The site studied here, on a bacterial NusG-like N-terminal domain-containing protein, poses a problem of mixed chemistry. Greasy side chains lie among polar and charged ones, so a binder must cover the former without stranding the latter away from water. No experiments stand behind what follows: all structures and binding effects are computed.

Target sequence: MSTQNAGWYAVYTRSRHEKQVAAFLARQQIETYLPLRRAWSSRKDRKLTIDVPALPGYLFVRCTLFAETRALIKRASGVLHLVESAGRPAAIPAIQIESLRTALTHTFNAEGHPFLKVGDRVRVVRGPMVGVEGYLVRVAEARQRLVIAVDYVNQALSVEIDGSCVEPAH

Starting binder, a 73-residue helical minibinder: QDIESLIDLLFLLMMILLQPGATIEDYERVLRVLEKEIAYFEAKNDPGYDKIIANLKEQAEILKKKIEEKKNQ

The two are predicted to dock like this:
């Protein structure tokens, strides 16, 4: 009975609090979906890809929105509000959540794990530097950008390019 | 990639259906984009996209019904 009245709701959070909020709500036994996508690391660690929120600031909960549950969600550290339509929390059709899940799951299943290491050959596939090849020199901190040594100009020149614009070269 | 464009479309569709002021023209624009995405994935002839395509088609039918409802008001 109560699960037949459950619906999906969007929760808007502070920037970079999505994972923390999702973890808290899941510990409170609230069914939670945080859509994630792969992105390049912004740190100098050995990981070149990380999982980041696919919809920054948004995650979804499936619940019957009793007053107690709504209050719990709103009190969670990092939650700004539930998404509303006409002044009330808006239920999201399940097909929209399923479509996101299917698309993102397909991406994870279809991709090999492209582990880019320092020294790997890479090719720029988007942006003004498209077609440029070089070697990965380092991952620039805080910006998820790659520094690539371009060997095309008879010197090792380093350029900083958004990680989403490069692929491994064979 | 292809999926990043799809994620953006799915989010746009979600948000436009939550907006009480969305017009028939807003829905028709989104429907046209949705139909282009369906055709794009169908053209790949890849069974790995079958569920994605089915989900997009179901959402297209829902959006068509909403457009018809608004036209009859």
């Amino acid at each position: 009975m109560s699960t037949q009245n459950a619906g999906w709701y969007a929760v808007y959070t502070r920037s970079r609090h999505e994972k923390q909020v999702a973890a808290f709500l899941a510990r409170q036994q609230i069914e939670t979906y945080l859509p994630l996508r792969r992105a390049w690391s912004s740190r100098k660690d050995r990981k070149l890809t990380i999982d980041v929120p696919a919809l920054p600031g948004y995650l979804f909960v499936r619940c019957t929105l009793f007053a107690e549950t709504r209050a719990l969600i709103k009190r969670a550290s990092g939650v700004l509000h539930l998404v509303e339509s006409a002044g009330r929390p808006a239920a999201i059709p399940a097909i929209q959540i399923e479509s996101l899940r299917t698309a993102l799951t397909h991406t994870f299943n279809a991709e090999g794990h492209p582990f880019l290491k320092v020294g790997d050959r890479v090719r720029v596939v988007r942006g003004p530097m498209v077609g440029v090849e070089g070697y990965l020199v380092r991952v620039a901190e805080a910006r998820q950008r790659l520094v690539i040594a371009v060997d095309y100009v008879n010197q090792a020149l380093s350029v900083e390019i958004d990680g989403s614009c490069v692929e491994p070269a064979h | 990639q292809d999926i990043e464009s799809l994620i953006d479309l799915l989010f746009l569709l979600m948000m436009i259906l939550l907006q009480p002021g969305a017009t028939i023209e807003d829905y028709e624009r989104v429907l046209r984009v949705l139909e282009k995405e369906i055709a794009y994935f169908e053209a790949k002839n890849d069974p790995g996209y079958d569920k994605i395509i089915a989900n997009l088609k179901e959402q297209a039918e829902i959006l068509k019904k909403k457009i018809e409802e608004k036209k009859n008001q």

Changes are always to the binder. Each mutant is built on, and compared with, the best design so far, called the incumbent.

## Leu10→Asp + Ile62→Pro

Leu10, in helix 1, rests on target Ser99 and Leu100; Ile62, in helix 3, grazes target Ile95. Predicted binding deteriorates sharply, and no reliable pose emerges. Burying a carboxylate and putting proline in a helix are both plausible causes.

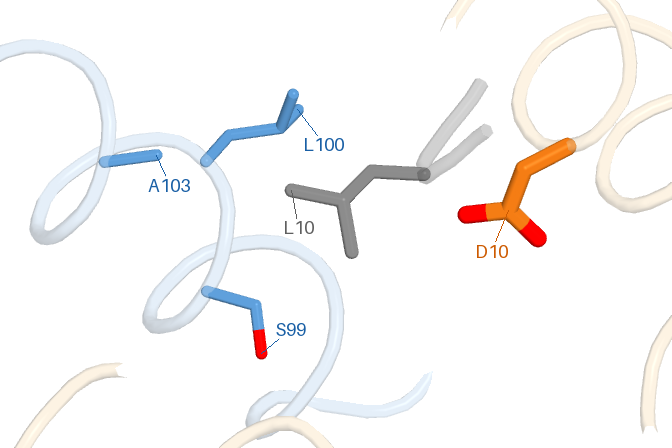
Leu10→Asp overlaid on the incumbent's pose near target Ser99, Leu100 and Ala103, with the old side chain gray, the new orange and the target blue. Here and below, any dashes link polar atoms that lie close in one sampled model; the text counts only contacts that most of the models share.

## Glu4→Ser + Gln59→Asp

Glu4 forms a salt bridge with target Arg126, while Gln59 lies against target Ile95 and Gln96 and hydrogen-bonds to Ser99. The changes are expected to lower affinity. The pose is uncertain, but serine cannot form a salt bridge, and aspartate may be too short to replace glutamine.

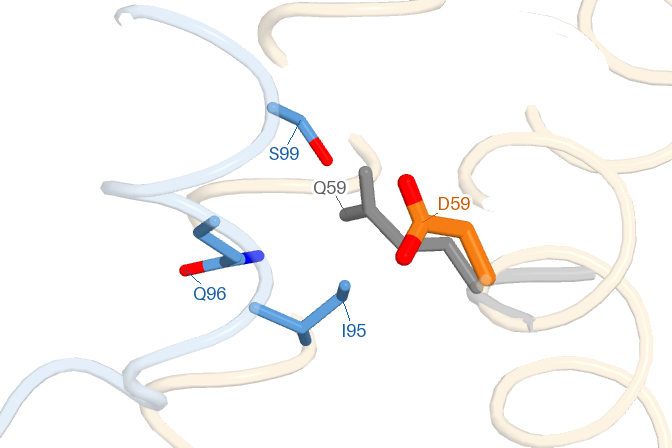
Gln59→Asp overlaid on the incumbent's pose, with target Ile95, Gln96 and Ser99.

## Ile3→Met + Leu18→Asp

Ile3 touches target Ala103 and Thr107, and Leu18 makes a backbone hydrogen bond to target Ser85. This sequence is predicted to bind far more loosely, with no dependable pose. Aspartate may be costly to strip of water here, though methionine could share the blame.

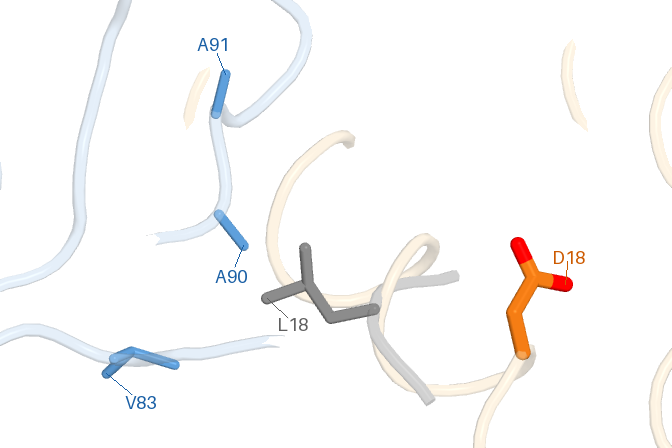
Leu18→Asp overlaid on the incumbent's pose, with target Val83, Ala90 and Ala91.

## Ile7→Val + Phe11→His

Ile7 sits against target Leu100, Ala103 and Leu104, and Phe11 against target Leu55 and Tyr58. The pair seems strongly unfavorable to predicted binding. The model cannot place this mutant confidently; trimming one side chain and making another polar probably weakens the hydrophobic face.

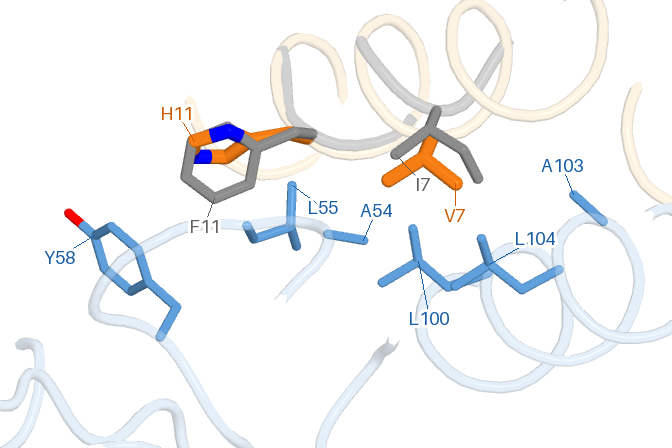
Ile7→Val + Phe11→His overlaid on the incumbent's pose, with target Leu55, Tyr58, Leu100 and Leu104.

## Phe11→Val + Ile62→Phe

Phe11 covers target Leu55 and Tyr58, whereas Ile62 only brushes target Ile95. The mutant's computed affinity is much higher, and it becomes the incumbent. Val11 keeps the Leu55 contact, and Phe62 reaches target Pro93. The binder shifts, bringing Ile7 against target Arg37, which now forms salt bridges with binder Glu4 and Asp8. Less bulk at 11 and more at 62 may permit this reseating, but neither is tested alone.

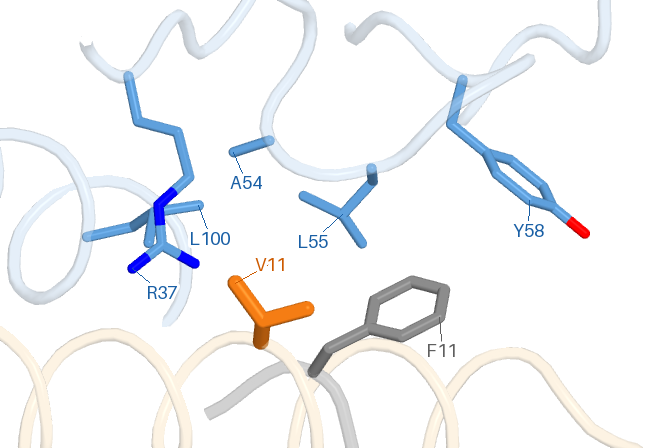
Phe11→Val with target Arg37, Leu55 and Tyr58.

## Lys44→Glu + Ile52→Leu

Lys44, in helix 2, has no lasting target contact; Ile52, in helix 3, leans on target His106. Against the incumbent, the pair likely loses on predicted binding. Glu44 makes no steady contact either, and Leu52 moves to target Thr102. Binder Gln59 gains target Gln96, but Ile3 loses target Thr107 and Lys51 loses Thr102. Either the charge reversal or the repacking could be responsible.

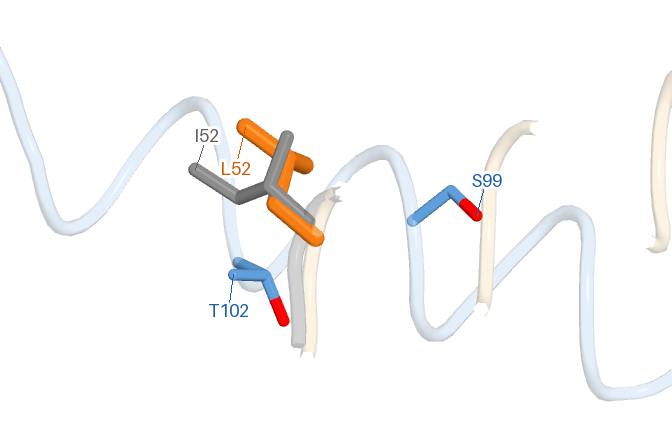
Ile52→Leu near target Ser99 and Thr102, with the incumbent overlaid on the new pose.

## Met14→Pro

Met14 extends from helix 1 among target Leu55, Phe60, Ile92 and Gln96. With proline, predicted binding deteriorates severely and no trustworthy pose remains. Proline probably both empties this pocket and distorts the helix, since it lacks a backbone NH.

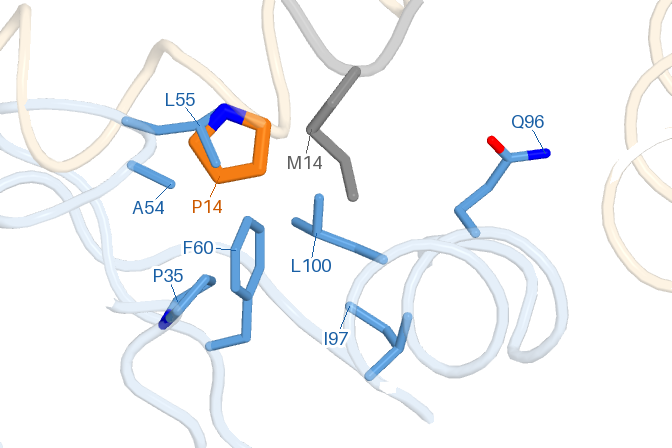
Met14→Pro overlaid on the incumbent's pose, with target Leu55, Phe60 and Gln96.

## Asn55→Gln

Binder Asn55 touches target Ile95 and Ser99 and hydrogen-bonds to Thr102. Glutamine is expected to leave affinity about intact, so the incumbent stays. Gln55 keeps these interactions and adds packing on Thr102, while binder Ile52 trades target His106 for Thr102. Either amide apparently serves.

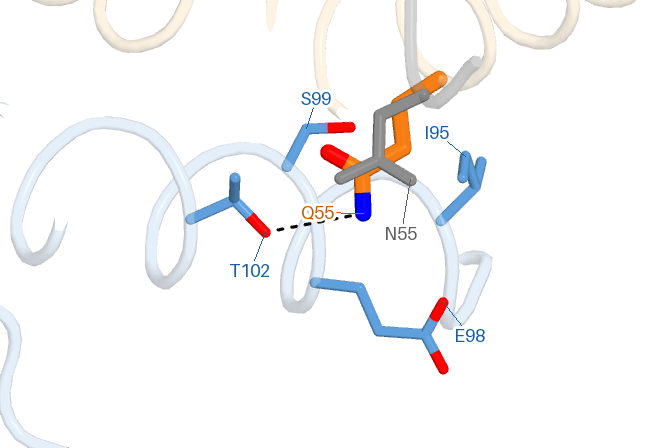
Asn55→Gln with target Ile95, Ser99 and Thr102.

## Ile7→Asn + Met14→Leu

Ile7 now contacts target Arg37, Ala103, Leu104 and Thr107, and Met14 fills its pocket by target Phe60. The mutant is modelled as binding much more loosely, without a credible pose. Asparagine brings polarity to a largely greasy patch, and branched leucine may fit worse than methionine.

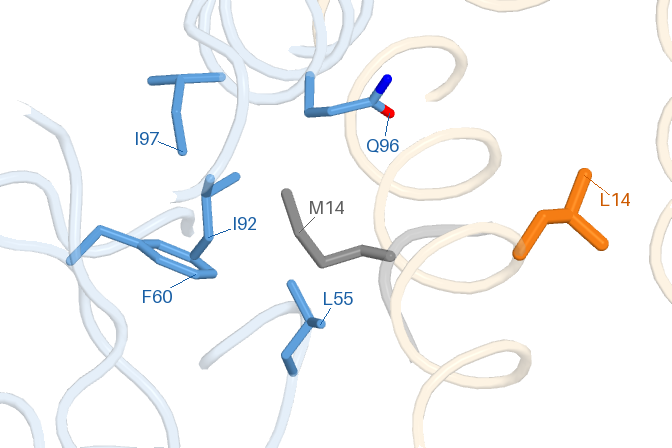
Met14→Leu overlaid on the incumbent's pose, with target Leu55, Phe60 and Ile92.

## Ile16→Met + Asn55→Gln

Ile16, in helix 1, makes no steady target contact; Asn55 meets target Ile95, Ser99 and Thr102. Together the changes seem favorable to predicted binding, and both are carried forward. Gln55 and Ile52 behave as with Asn55→Gln alone, and Met16 stays clear of the target. Since glutamine alone is neutral, Met16 or the combination presumably matters, but the contacts do not show how.

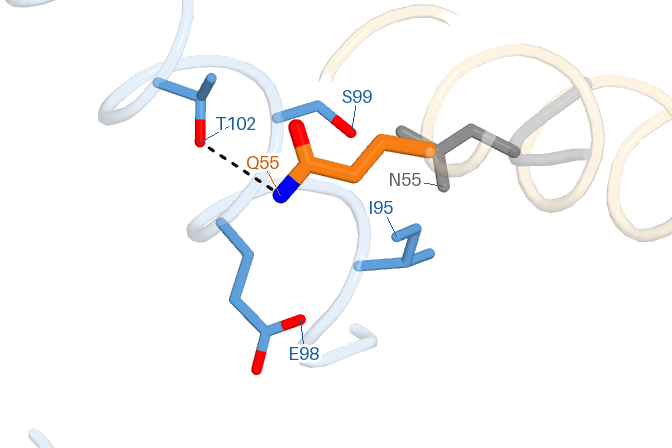
Asn55→Gln beside target Ile95, Glu98, Ser99 and Thr102.

## Ile3→Leu + Met14→Phe

Ile3 rests on target Ala103, and Met14 on target Leu55, Phe60, Ile92 and Gln96. Computed affinity is far lower than the incumbent's. Leu3 moves to target Phe108. Phe14 keeps methionine's partners and adds target Ile97 and Leu100, but binder Val11 loses target Leu55. More contacts need not mean a better fit: the rigid ring may crowd the pocket.

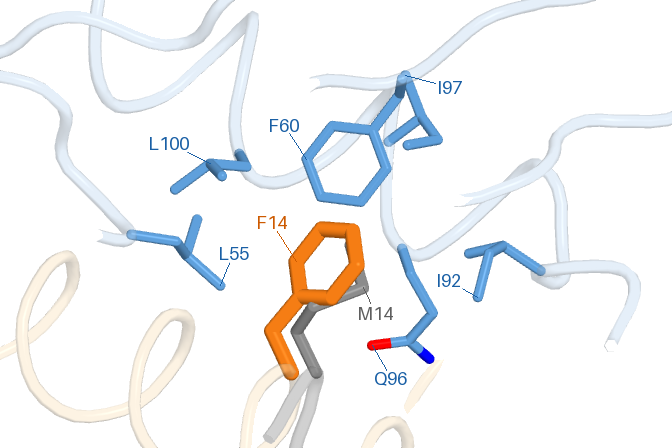
Met14→Phe with target Leu55, Phe60, Ile97 and Leu100.

## Ile3→Met + Leu13→Lys

Ile3 touches target Ala103, while Leu13 skims target Gln96. The pair likely loses heavily on predicted binding, and no convincing pose appears. Lysine may place a charge too near the interface, although Ile3→Met now features in two poor mutants and is also suspect.

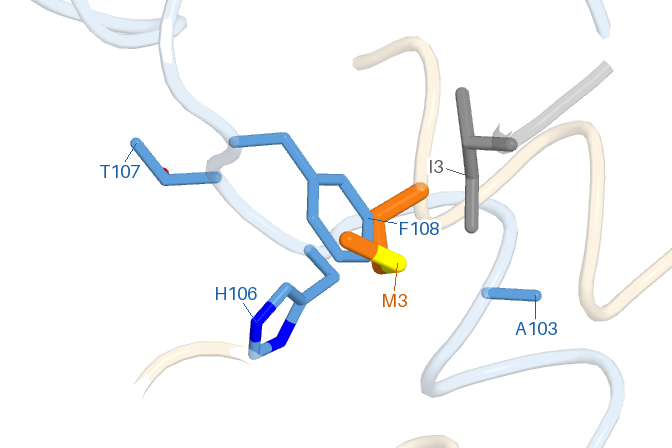
Ile3→Met overlaid on the incumbent's pose, with target Ala103, His106, Thr107 and Phe108.

## Ile3→Trp + Met14→Tyr

These changes replace the side chains facing target Ala103 and the target's Phe60 pocket, respectively. Predicted binding deteriorates greatly. Trp3 spans target Ala103, His106 and Thr107. Tyr14 touches target Leu55, Gln96 and Leu100 and hydrogen-bonds to Gln96's backbone, but misses Phe60 and Ile92. The binder shifts, gaining some contacts while its Lys51 and Gln55 lose packing on target Thr102. The two large rings may lever it out of place.

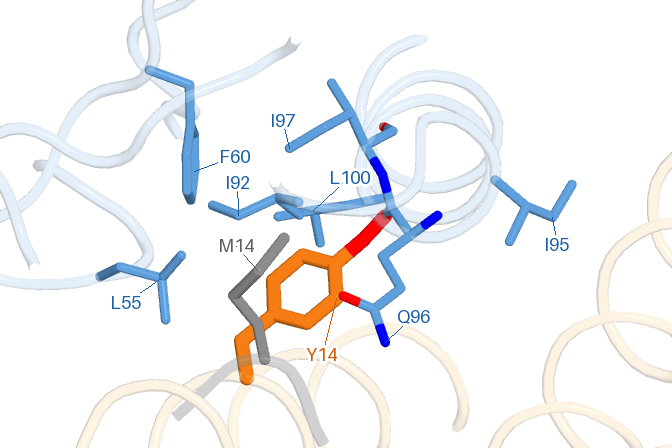
Met14→Tyr with target Leu55, Phe60, Gln96 and Leu100.

## Leu10→Trp + Glu58→Arg

Leu10 lies on target Ser99 and Leu100, and binder Glu58 on target Ile95. The changes are expected to lower affinity steeply, leaving the pose unresolved. Tryptophan may be too large for leucine's space, though the charge reversal could contribute.

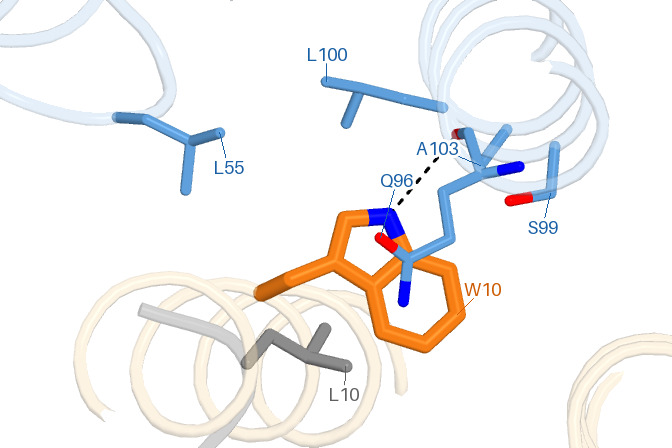
Leu10→Trp overlaid on the incumbent's pose, with target Leu55, Ser99 and Leu100.

## Met14→Val

Met14 reaches target Leu55, Phe60, Ile92 and Gln96. The valine mutant is predicted to bind more loosely. Val14 retains only Leu55 and Phe60, and the binder shifts, setting its Leu18 against target Ala10 and Val83. Valine is hydrophobic but probably too short to fill the pocket.

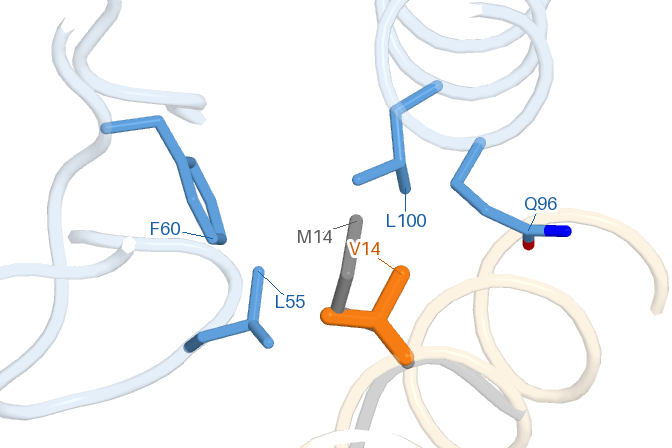
Met14→Val near target Leu55, Phe60 and Gln96, with the incumbent overlaid on the new pose.

## Asp2→Lys + Met14→Pro

Asp2, in a loop before helix 1, has no lasting target contact; Met14 occupies the target's Phe60 pocket. The combination seems highly unfavorable to predicted binding and yields no reliable pose. Proline does comparable damage alone, so we learn little about Lys2.

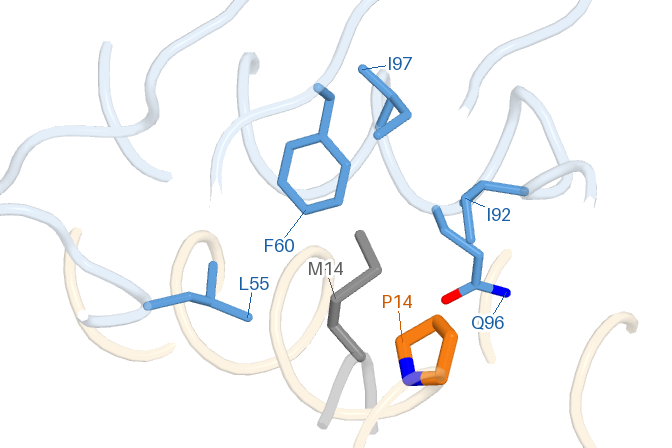
Met14→Pro overlaid on the incumbent's pose, with target Leu55, Phe60, Ile92 and Gln96.

## Ile52→Leu

In the present incumbent, Ile52 rests on target Thr102. The mutant's computed affinity is higher, and the change is kept. Leu52 touches both Thr102 and target Ala103, perhaps because leucine branches farther from the backbone. That apparently outweighs the loss of Met14's contact with target Ile92, Lys51's with Thr102, and Gln59's hydrogen bond to target Ser99. The earlier setback with Leu52 may reflect its companion Glu44, or the absence of Met16 and Gln55.

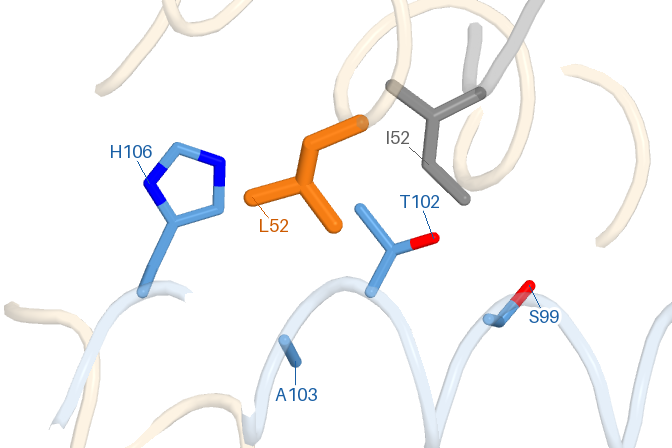
Ile52→Leu with target Ser99, Thr102, Ala103 and His106.

## What the target wants

The best design carries Phe11→Val + Ile16→Met + Ile52→Leu + Asn55→Gln + Ile62→Phe. It is predicted to bind far better than the start, with a confidently modelled interface.

Final sequence: QDIESLIDLLVLLMMMLLQPGATIEDYERVLRVLEKEIAYFEAKNDPGYDKLIAQLKEQAEFLKKKIEEKKNQ

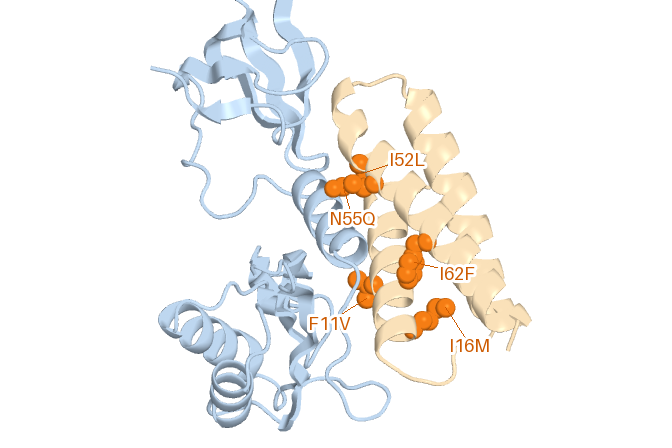
The final complex, with the target pale blue, the binder pale orange and the changed side chains as orange spheres.

The predictions favor an aliphatic stripe along binder helix 1: Ile3 and Ile7 on target Ala103 and its neighbors, Leu10 on target Leu100, Val11 on target Leu55, and Met15 and Leu18 against target Tyr58. Position 14 appears to need a long, flexible hydrophobic side chain reaching target Phe60; no tested replacement matches methionine. Acidic residues at 4 and 8 complement target Arg37.

On helix 3, the predictions favor leucine at 52 against target Thr102 and Ala103, amides at 55 and 59 to hydrogen-bond with target Thr102 and Gln96, and, alongside Val11, phenylalanine at 62 over target Pro93.

Avoid proline within the helices, polar or charged residues in the stripe, and large rings at 3, 10 or 14. Only the penalties for proline and valine at 14 are isolated; the other cautions are inferred from paired changes.